Biochemist: The target is DUF7673 domain-containing protein: MITLKASANDIERALHELHELASSGTGSDARHAGNFLLALWDGELNPLNVSEFQYLDPNHMRQALQLFTFLMTTGTSLKKFMSADAIDQVADNLSRLNCQSYTGWDYGNGSSETIVRPAAQTLP

The starting antibody Fv, numbered sequentially along each chain (prefixed H: and L:, with target residues unprefixed), is: VH: EVQLVQSGAEVKKPGASVKVSCKASGYNFTRGRIHWVRQAPGQGLEWIGGIQPKNGKTKYRQKFQGRVTMTADTSTSTVYMELSSLRSEDTAVYYCARRGSGRTSDGKIVKYYVWGQGTLVTVSS VL: DVQVTQSPSSLSASVGDRVTITCRSSQSISFGFFIKSLSWYLHKPGKAPQLLIYEASKRASGVPDRFSGSGSGTDFTLTISSLQPEDFATYYCMQPLGEERTFGQGTKVEIK

Backbone model:
Amino acid sequence: MITLKASANDIERALHELHELASSGTGSDARHAGNFLLALWDGELNPLNVSEFQYLDPNHMRQALQLFTFLMTTGTSLKKFMSADAIDQVADNLSRLNCQSYTGWDYGNGSSETIVRPAAQTLP
Amino acid sequence: EVQLVQSGAEVKKPGASVKVSCKASGYNFTRGRIHWVRQAPGQGLEWIGGIQPKNGKTKYRQKFQGRVTMTADTSTSTVYMELSSLRSEDTAVYYCARRGSGRTSDGKIVKYYVWGQGTLVTVSS
Amino acid sequence: DVQVTQSPSSLSASVGDRVTITCRSSQSISFGFFIKSLSWYLHKPGKAPQLLIYEASKRASGVPDRFSGSGSGTDFTLTISSLQPEDFATYYCMQPLGEERTFGQGTKVEIK
């Protein structure tokens, strides 16, 4: 049984856990969560395929429905609760997941990803 | 190495326009937003707006709406910021900046920041 | 638009002092929850800003352990546990929300 009634803490947990899954997770659940958050962010550019979304795992589906219900019933945008940088992390992860499943490994052992070198320890 | 290289200093008269370029290298240009920030003499940092190069979508701070245009050219990995109807208070150093995420070869998520070197725009009579 | 207020505007300190700078976001961020995204920057004249802290409390690569960030909701703090000569600079917090970014007014840290 899925309950859609949620406290503010439940909605906060749902947002954080869905974002973690979508921004750094792997597999189909990460893709489903990513597509969901992108649709909430900008549905015109990122329409949600509900036929595929229904296969999100039950625990994250409960969280997604709680977040969705909160935003729809309060008339609030996802943009009030996260930054564009945070949703760009979701888009980047989704792009990587789709690339792996479509063309094989353009990244090989990860060599095509941006490699960030540590800055010098001293401040300028 | 991720780099943002900006065009050179400009001197403009009031009422003119300025177009500053910011050429990106060392990463997938379509990933992440590029933001423009300025600092007028004796003032703090001020966000002007940002652009997502993948789709060209922009957001401008309200005070600049109608005077600023940001564009991206994916073929040259370059973003442009054009500010019109210049006034003396637009004299500032203009920076492009990027915050992004990448993965190391072992799969860990890392975050990085890159700022351009800055472009001085001077608006004087 | 989100308003972000830093305190103090300036301070004088000696090498070795513990320095605390605060940043308060406007009430428009309120529902009691938000993905933590506040950042702290160091800025010296003639140089581009340098990221110190992201996501409220995470040190950027290469930033010394003396820098720490804390806070959530509307109130955030940058702490320098033992001020060094290279730390005399202007510090900014930056709160991104939605597609916008808002800088605090800055805090100038000067040698006493």

Structural biologist: All structures and outcomes here are computed predictions, untested by experiment.

Biochemist: What do L:Phe34→Leu and L:Glu99→Gln do?

Structural biologist: L:Phe34 rests against Phe81, and L:Glu99 forms a salt bridge with Lys79. The mutant is predicted to bind far worse. It has no reliable pose, perhaps because aromatic packing and a charge pair disappear together.

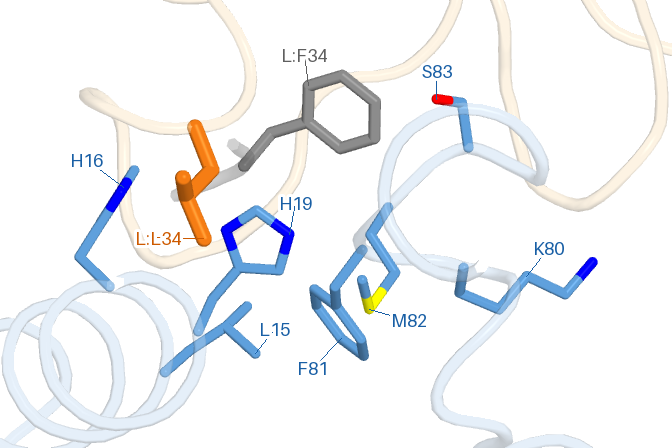
L:Phe34→Leu near Phe81 and Met82, with the old side chain gray, the new orange and target residues blue. The close-ups each come from a single predicted structure, whose polar contacts are dashed; only those that persist from model to model count as bonds in the text.

Biochemist: And H:Arg103→Asn with L:Glu55→Asn?

Structural biologist: H:Arg103 sits near the similarly charged Arg96, while L:Glu55 grazes Gln89. This is a poorer predicted binder. Its placement is uncertain, and any relief of repulsion apparently doesn't compensate.

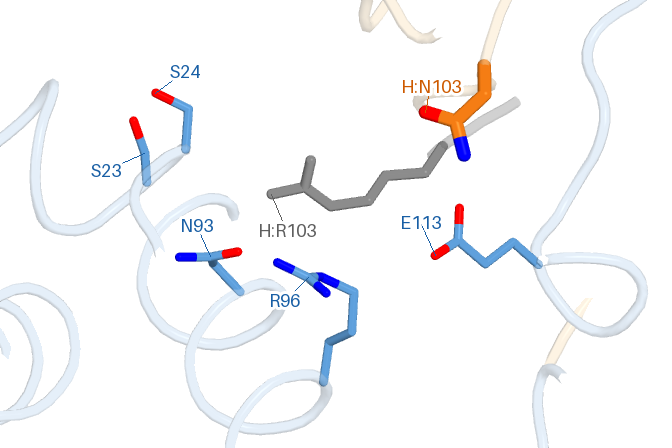
H:Arg103→Asn near Asn93 and Arg96.

Biochemist: What about H:Arg31→Thr and H:Ser101→Thr?

Structural biologist: Both original residues brush Asp92, and H:Arg31 also skims Ser95, Arg96 and Tyr107. The mutant is predicted to bind better and becomes the parent. Both threonines stay near Asp92, and a shifted pose brings H:Lys54 against Leu45 and pairs H:Lys57 with Glu44. Removing positive charge near Arg96 may help, though neither mutation is isolated.

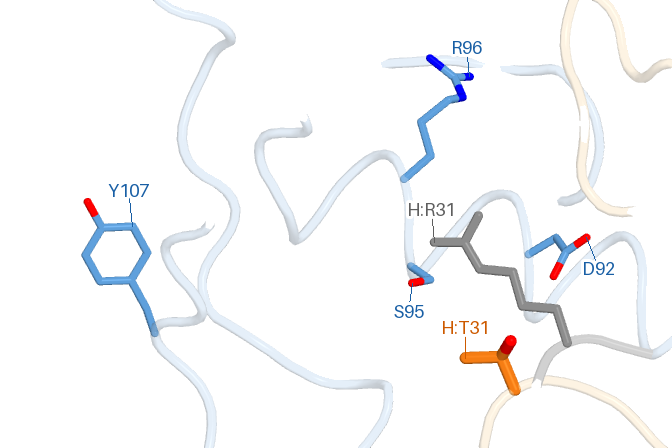
H:Arg31→Thr near Asp92, Ser95 and Arg96.

Biochemist: H:Arg103→Pro with L:Gly98→Ala?

Structural biologist: H:Arg103 leans on Arg96, and L:Gly98 makes backbone-to-backbone hydrogen bonds with Lys79, Met82 and Ala84. Predicted binding is far worse, with no dependable pose. Even a methyl group may crowd that backbone fit, while proline could distort CDR-H3.

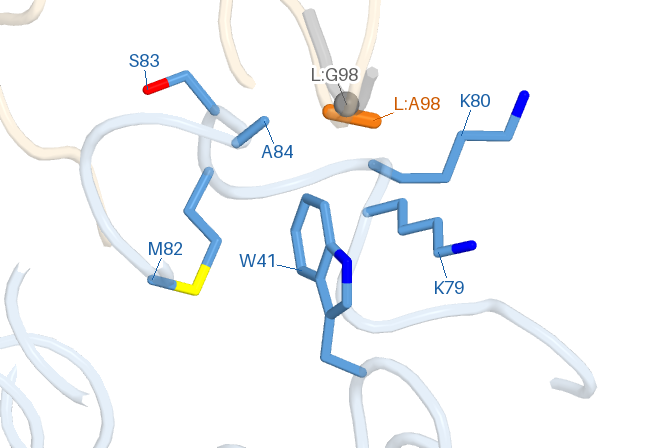
L:Gly98→Ala near Lys79, Met82 and Ala84.

Biochemist: How do H:Arg33→Asn and H:Lys54→Leu fare?

Structural biologist: H:Arg33 lies against Ala84 and forms a salt bridge with Asp88; H:Lys54 contacts Leu45. The result is a much poorer predicted binder. Its contacts are unresolved, but losing the Asp88 pairing is a plausible cause.

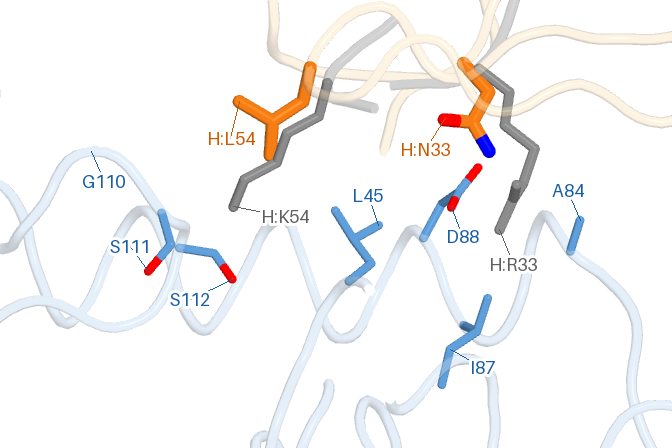
H:Arg33→Asn and H:Lys54→Leu near Asp88 and Leu45.

Biochemist: And H:Arg33→Asp, L:Ser37→Thr and L:Glu55→Leu?

Structural biologist: H:Arg33 holds Asp88, while L:Ser37 and L:Glu55 only skim Ser83 and Gln89, respectively. This mutant is predicted to bind far more weakly. No clear pose emerges; aspartate would probably repel Asp88.

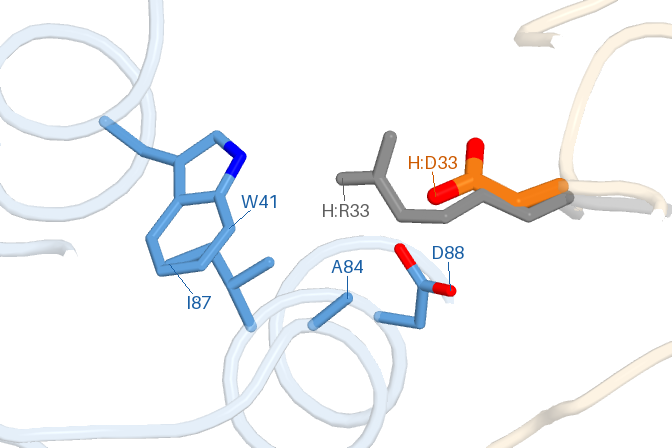
H:Arg33→Asp near Ala84 and Asp88.

Biochemist: L:Phe31→Tyr with L:Pro96→Val?

Structural biologist: L:Phe31 nestles against Phe70 and Phe81, and L:Pro96 against Ser83. The mutant is predicted to bind much worse and cannot be placed reliably. A hydroxyl may suit that hydrophobic patch poorly, or losing proline may loosen CDR-L3.

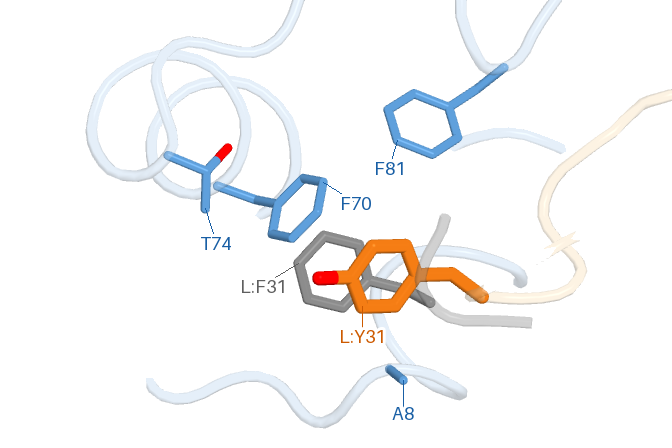
L:Phe31→Tyr near Phe70 and Phe81.

Biochemist: What of H:Gly100→Asp, L:Leu97→Val and L:Glu99→Lys?

Structural biologist: H:Gly100 has no persistent contact, L:Leu97 meets Lys80, and L:Glu99 pairs with Lys79. This is a far poorer predicted binder, with uncertain geometry. Reversing the charge beside Lys79 is a likely contributor.

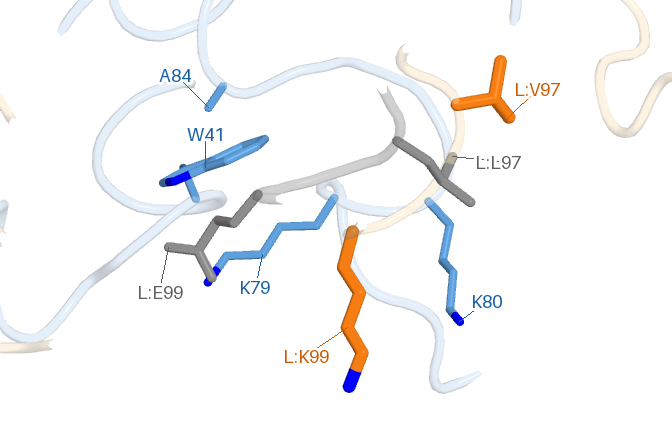
L:Glu99→Lys and L:Leu97→Val near Lys79 and Lys80.

Biochemist: L:Lys36→Thr, L:Glu99→Trp and L:Arg101→Tyr?

Structural biologist: L:Lys36 has no stable partner, whereas L:Glu99 and L:Arg101 form salt bridges with Lys79 and Asp85. Predicted binding is worse. Both charge pairs are removed, but without a trustworthy pose or separate mutations, the blame is unclear.

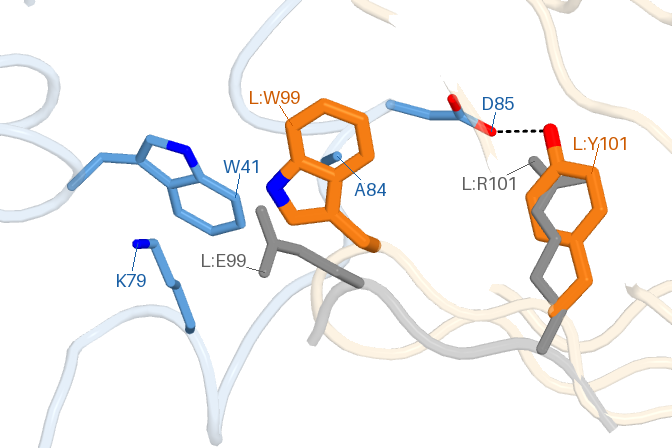
L:Glu99→Trp and L:Arg101→Tyr near Lys79 and Asp85.

Biochemist: What about H:Tyr112→Ser, L:Ile29→Ser and L:Gly32→Ser?

Structural biologist: None of those positions consistently touches the target. The mutant is predicted to bind more tightly and becomes the parent. The serines make no lasting contacts either, and the pose shifts, separating H:Lys54 from Leu45 and H:Lys57 from Glu44. The contacts don't explain the gain.

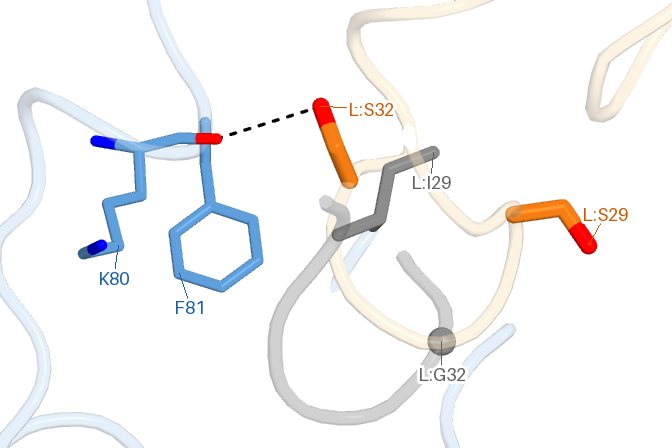
L:Gly32→Ser and L:Ile29→Ser, shown with Lys80 and Phe81.

Biochemist: H:Gly102→Lys, H:Ser105→Lys and L:Phe34→Ile?

Structural biologist: Of these, only L:Phe34 engages the target, at Phe81. Predicted binding is about the same, so the parent stays. None of the new residues holds a contact, and L:Leu97 leaves Lys80, but L:Phe31 gains packing against Ile11, which may compensate.

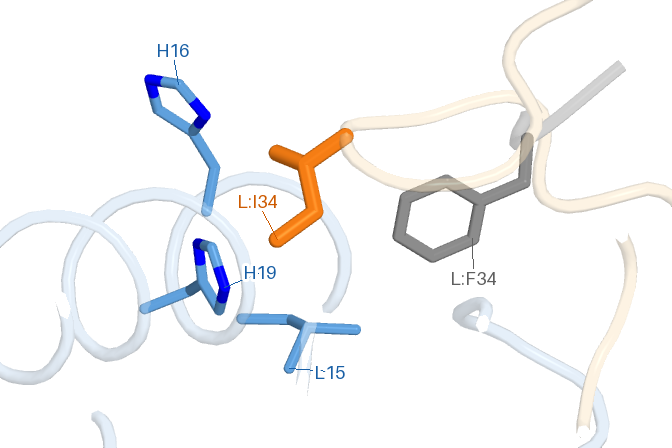
L:Phe34→Ile, shown with Leu15, His16 and His19.

Biochemist: How about H:Arg99→Phe and H:Ser112→Val?

Structural biologist: H:Arg99 lies along Asp85, Asp88 and Gln89, hydrogen-bonding to the Asp88 backbone; H:Ser112 has no regular partner. This mutant is predicted to bind worse. Phenylalanine only grazes Asp85, and valine adds no contact. H:Thr101 reaches Gln89 as the pose moves, but H:Arg33 and H:Arg103 lose hydrogen bonds to Asp88 and Ser23, and H:Lys108 loses its Glu20 salt bridge. Those polar losses may account for the decline.

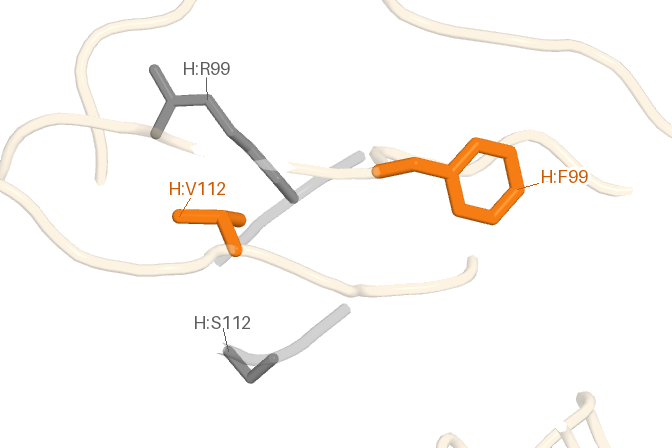
H:Arg99→Phe and H:Ser112→Val, with no target residue close enough to draw.

Biochemist: H:Gly32→Asp with H:Ser105→Asn?

Structural biologist: H:Gly32 just reaches Asp88, and H:Ser105 makes no sustained contact. The mutant is a poorer predicted binder. The new aspartate sits near Asp88 and probably repels it. Light-chain packing increases at Met82 and Lys79, but heavy-chain contacts with Asp85, Asp88 and Asp92 are lost.

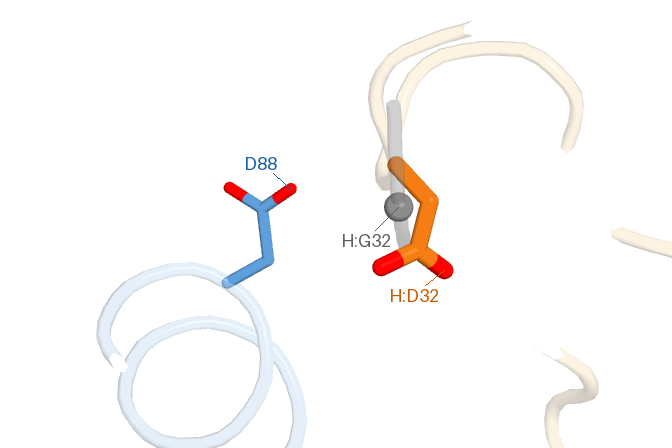
H:Gly32→Asp beside Asp88.

Biochemist: And L:Ser32→Asp with L:Gly98→Lys?

Structural biologist: L:Ser32 has no firm contact, while L:Gly98 bonds to the backbone of Lys79, Met82 and Ala84. Binding is predicted to be far weaker, with no settled pose. As with alanine, a side chain at L:98 may obstruct that close approach.

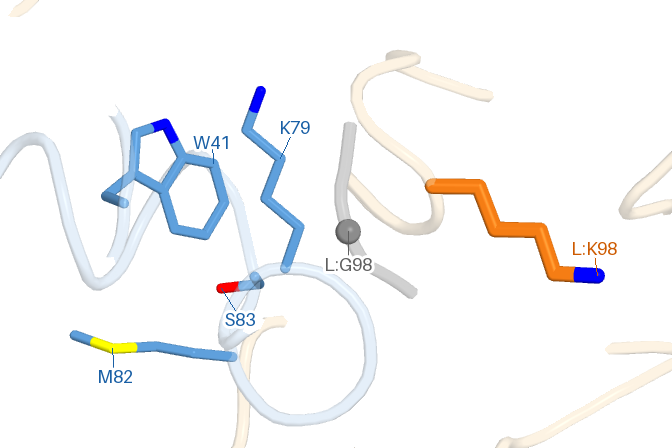
L:Gly98→Lys near Trp41, Lys79 and Met82.

Biochemist: What do H:Gln52→His and H:Arg103→Asn do?

Structural biologist: H:Gln52 brushes Asp88. In this parent, H:Arg103 hydrogen-bonds to the Ser23 backbone, pairs with Asp92 and rests on Arg96. The mutant is predicted to bind more weakly. Histidine holds no contact, and asparagine merely skims Arg96. The shifted pose gains salt bridges elsewhere, but asparagine seems too short to replace arginine.

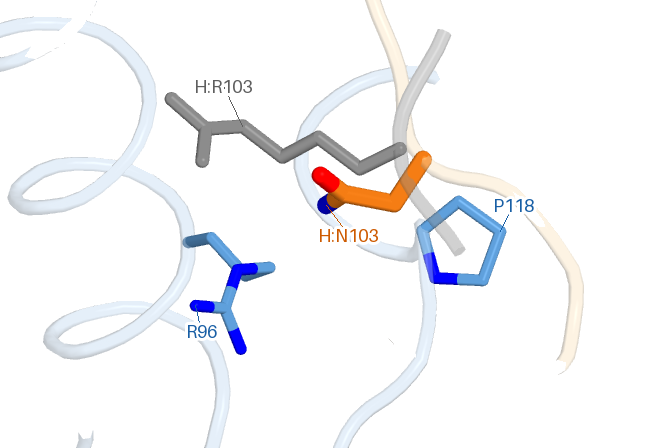
H:Arg103→Asn near Arg96 and Pro118.

Biochemist: H:Arg103→Lys with H:Val110→Pro?

Structural biologist: H:Arg103 has those same partners, and H:Val110 has no steady one. This is a much poorer predicted binder. Lysine stays against Arg96 but loses Ser23 and Asp92 as the interface rearranges. Charge alone apparently can't replace arginine's branched hydrogen-bonding group, though proline may also bend the loop.

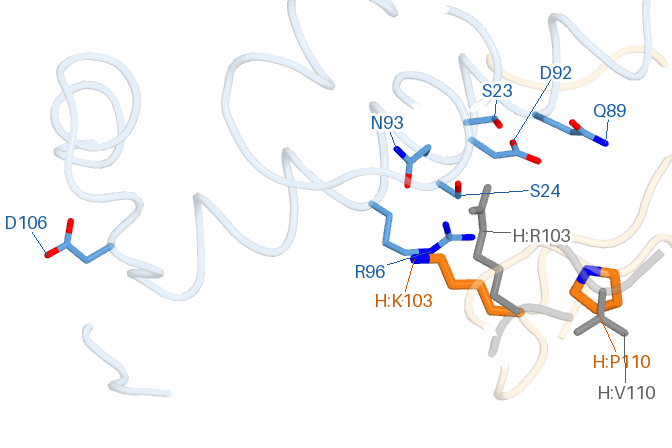
H:Arg103→Lys and H:Val110→Pro, shown with Ser23, Asp92 and Arg96.

Biochemist: And H:Arg99→Phe with L:Arg101→Tyr?

Structural biologist: H:Arg99 contacts Asp85, Asp88 and Gln89, while L:Arg101 now only grazes Asp85. The mutant is predicted to bind better and replaces the parent. Phenylalanine scarcely reaches Asp85, but tyrosine packs against it, hydrogen-bonding to its side chain and to the backbone of Ala84 and Asp85. The pose shifts, trading salt bridges at Glu20, Asp42 and Asp92 for hydrogen bonds from H:Gly32 to Asp92, H:Thr101 to Gln89 and H:Arg103 to Asn93. Tyrosine's bonds plausibly help, but each mutation also appears in a poorer predicted binder, so context seems to matter.

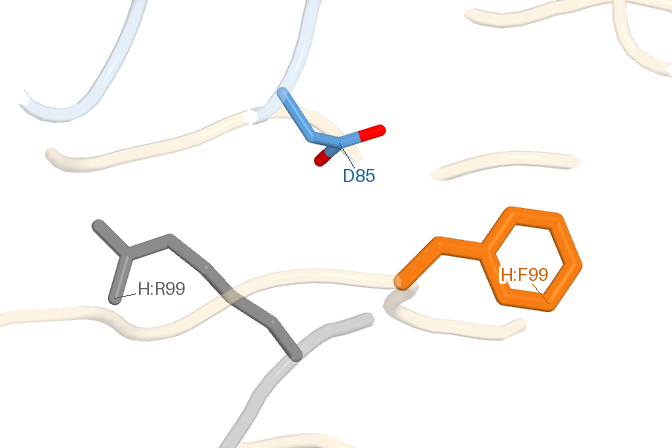
H:Arg99→Phe near Asp85.

Biochemist: Which design is best overall?

Structural biologist: That one, which is predicted to bind far better than the start. It carries H:Arg31→Thr, H:Arg99→Phe, H:Ser101→Thr, H:Tyr112→Ser, L:Ile29→Ser, L:Gly32→Ser and L:Arg101→Tyr.

Its sequence is: VH: EVQLVQSGAEVKKPGASVKVSCKASGYNFTTGRIHWVRQAPGQGLEWIGGIQPKNGKTKYRQKFQGRVTMTADTSTSTVYMELSSLRSEDTAVYYCARFGTGRTSDGKIVKSYVWGQGTLVTVSS VL: DVQVTQSPSSLSASVGDRVTITCRSSQSSSFSFFIKSLSWYLHKPGKAPQLLIYEASKRASGVPDRFSGSGSGTDFTLTISSLQPEDFATYYCMQPLGEEYTFGQGTKVEIK

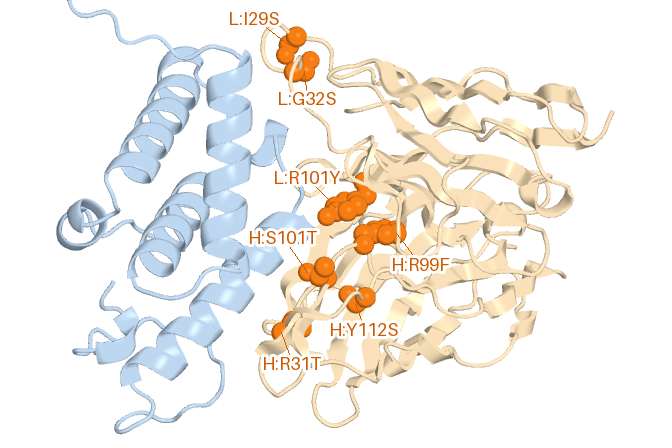
The final complex, with the target pale blue, the binder pale orange and mutated side chains as orange spheres.

Biochemist: So what does this target want from a binder?

Structural biologist: Since the mutations come in groups, individual preferences are inferences. The predictions favor a close backbone fit between Lys79 and Ala84, using glycine at L:98, flanked by L:Pro96, a hydrophobic L:Leu97 and an acidic L:Glu99 facing Lys79. Phenylalanines at L:31 and L:34 cover Phe70 and Phe81, although isoleucine at L:34 is tolerated in one combination.

Along the target's acidic helix, they favor arginine at H:33 for Asp88, arginine at H:103 reaching Asn93 and the Ser23 backbone, and tyrosine at L:101 for Asp85 when accompanied by H:Phe99. They disfavor acids near Asp88, a positive charge facing Lys79, a side chain at L:98, and replacing H:Arg103, even with lysine.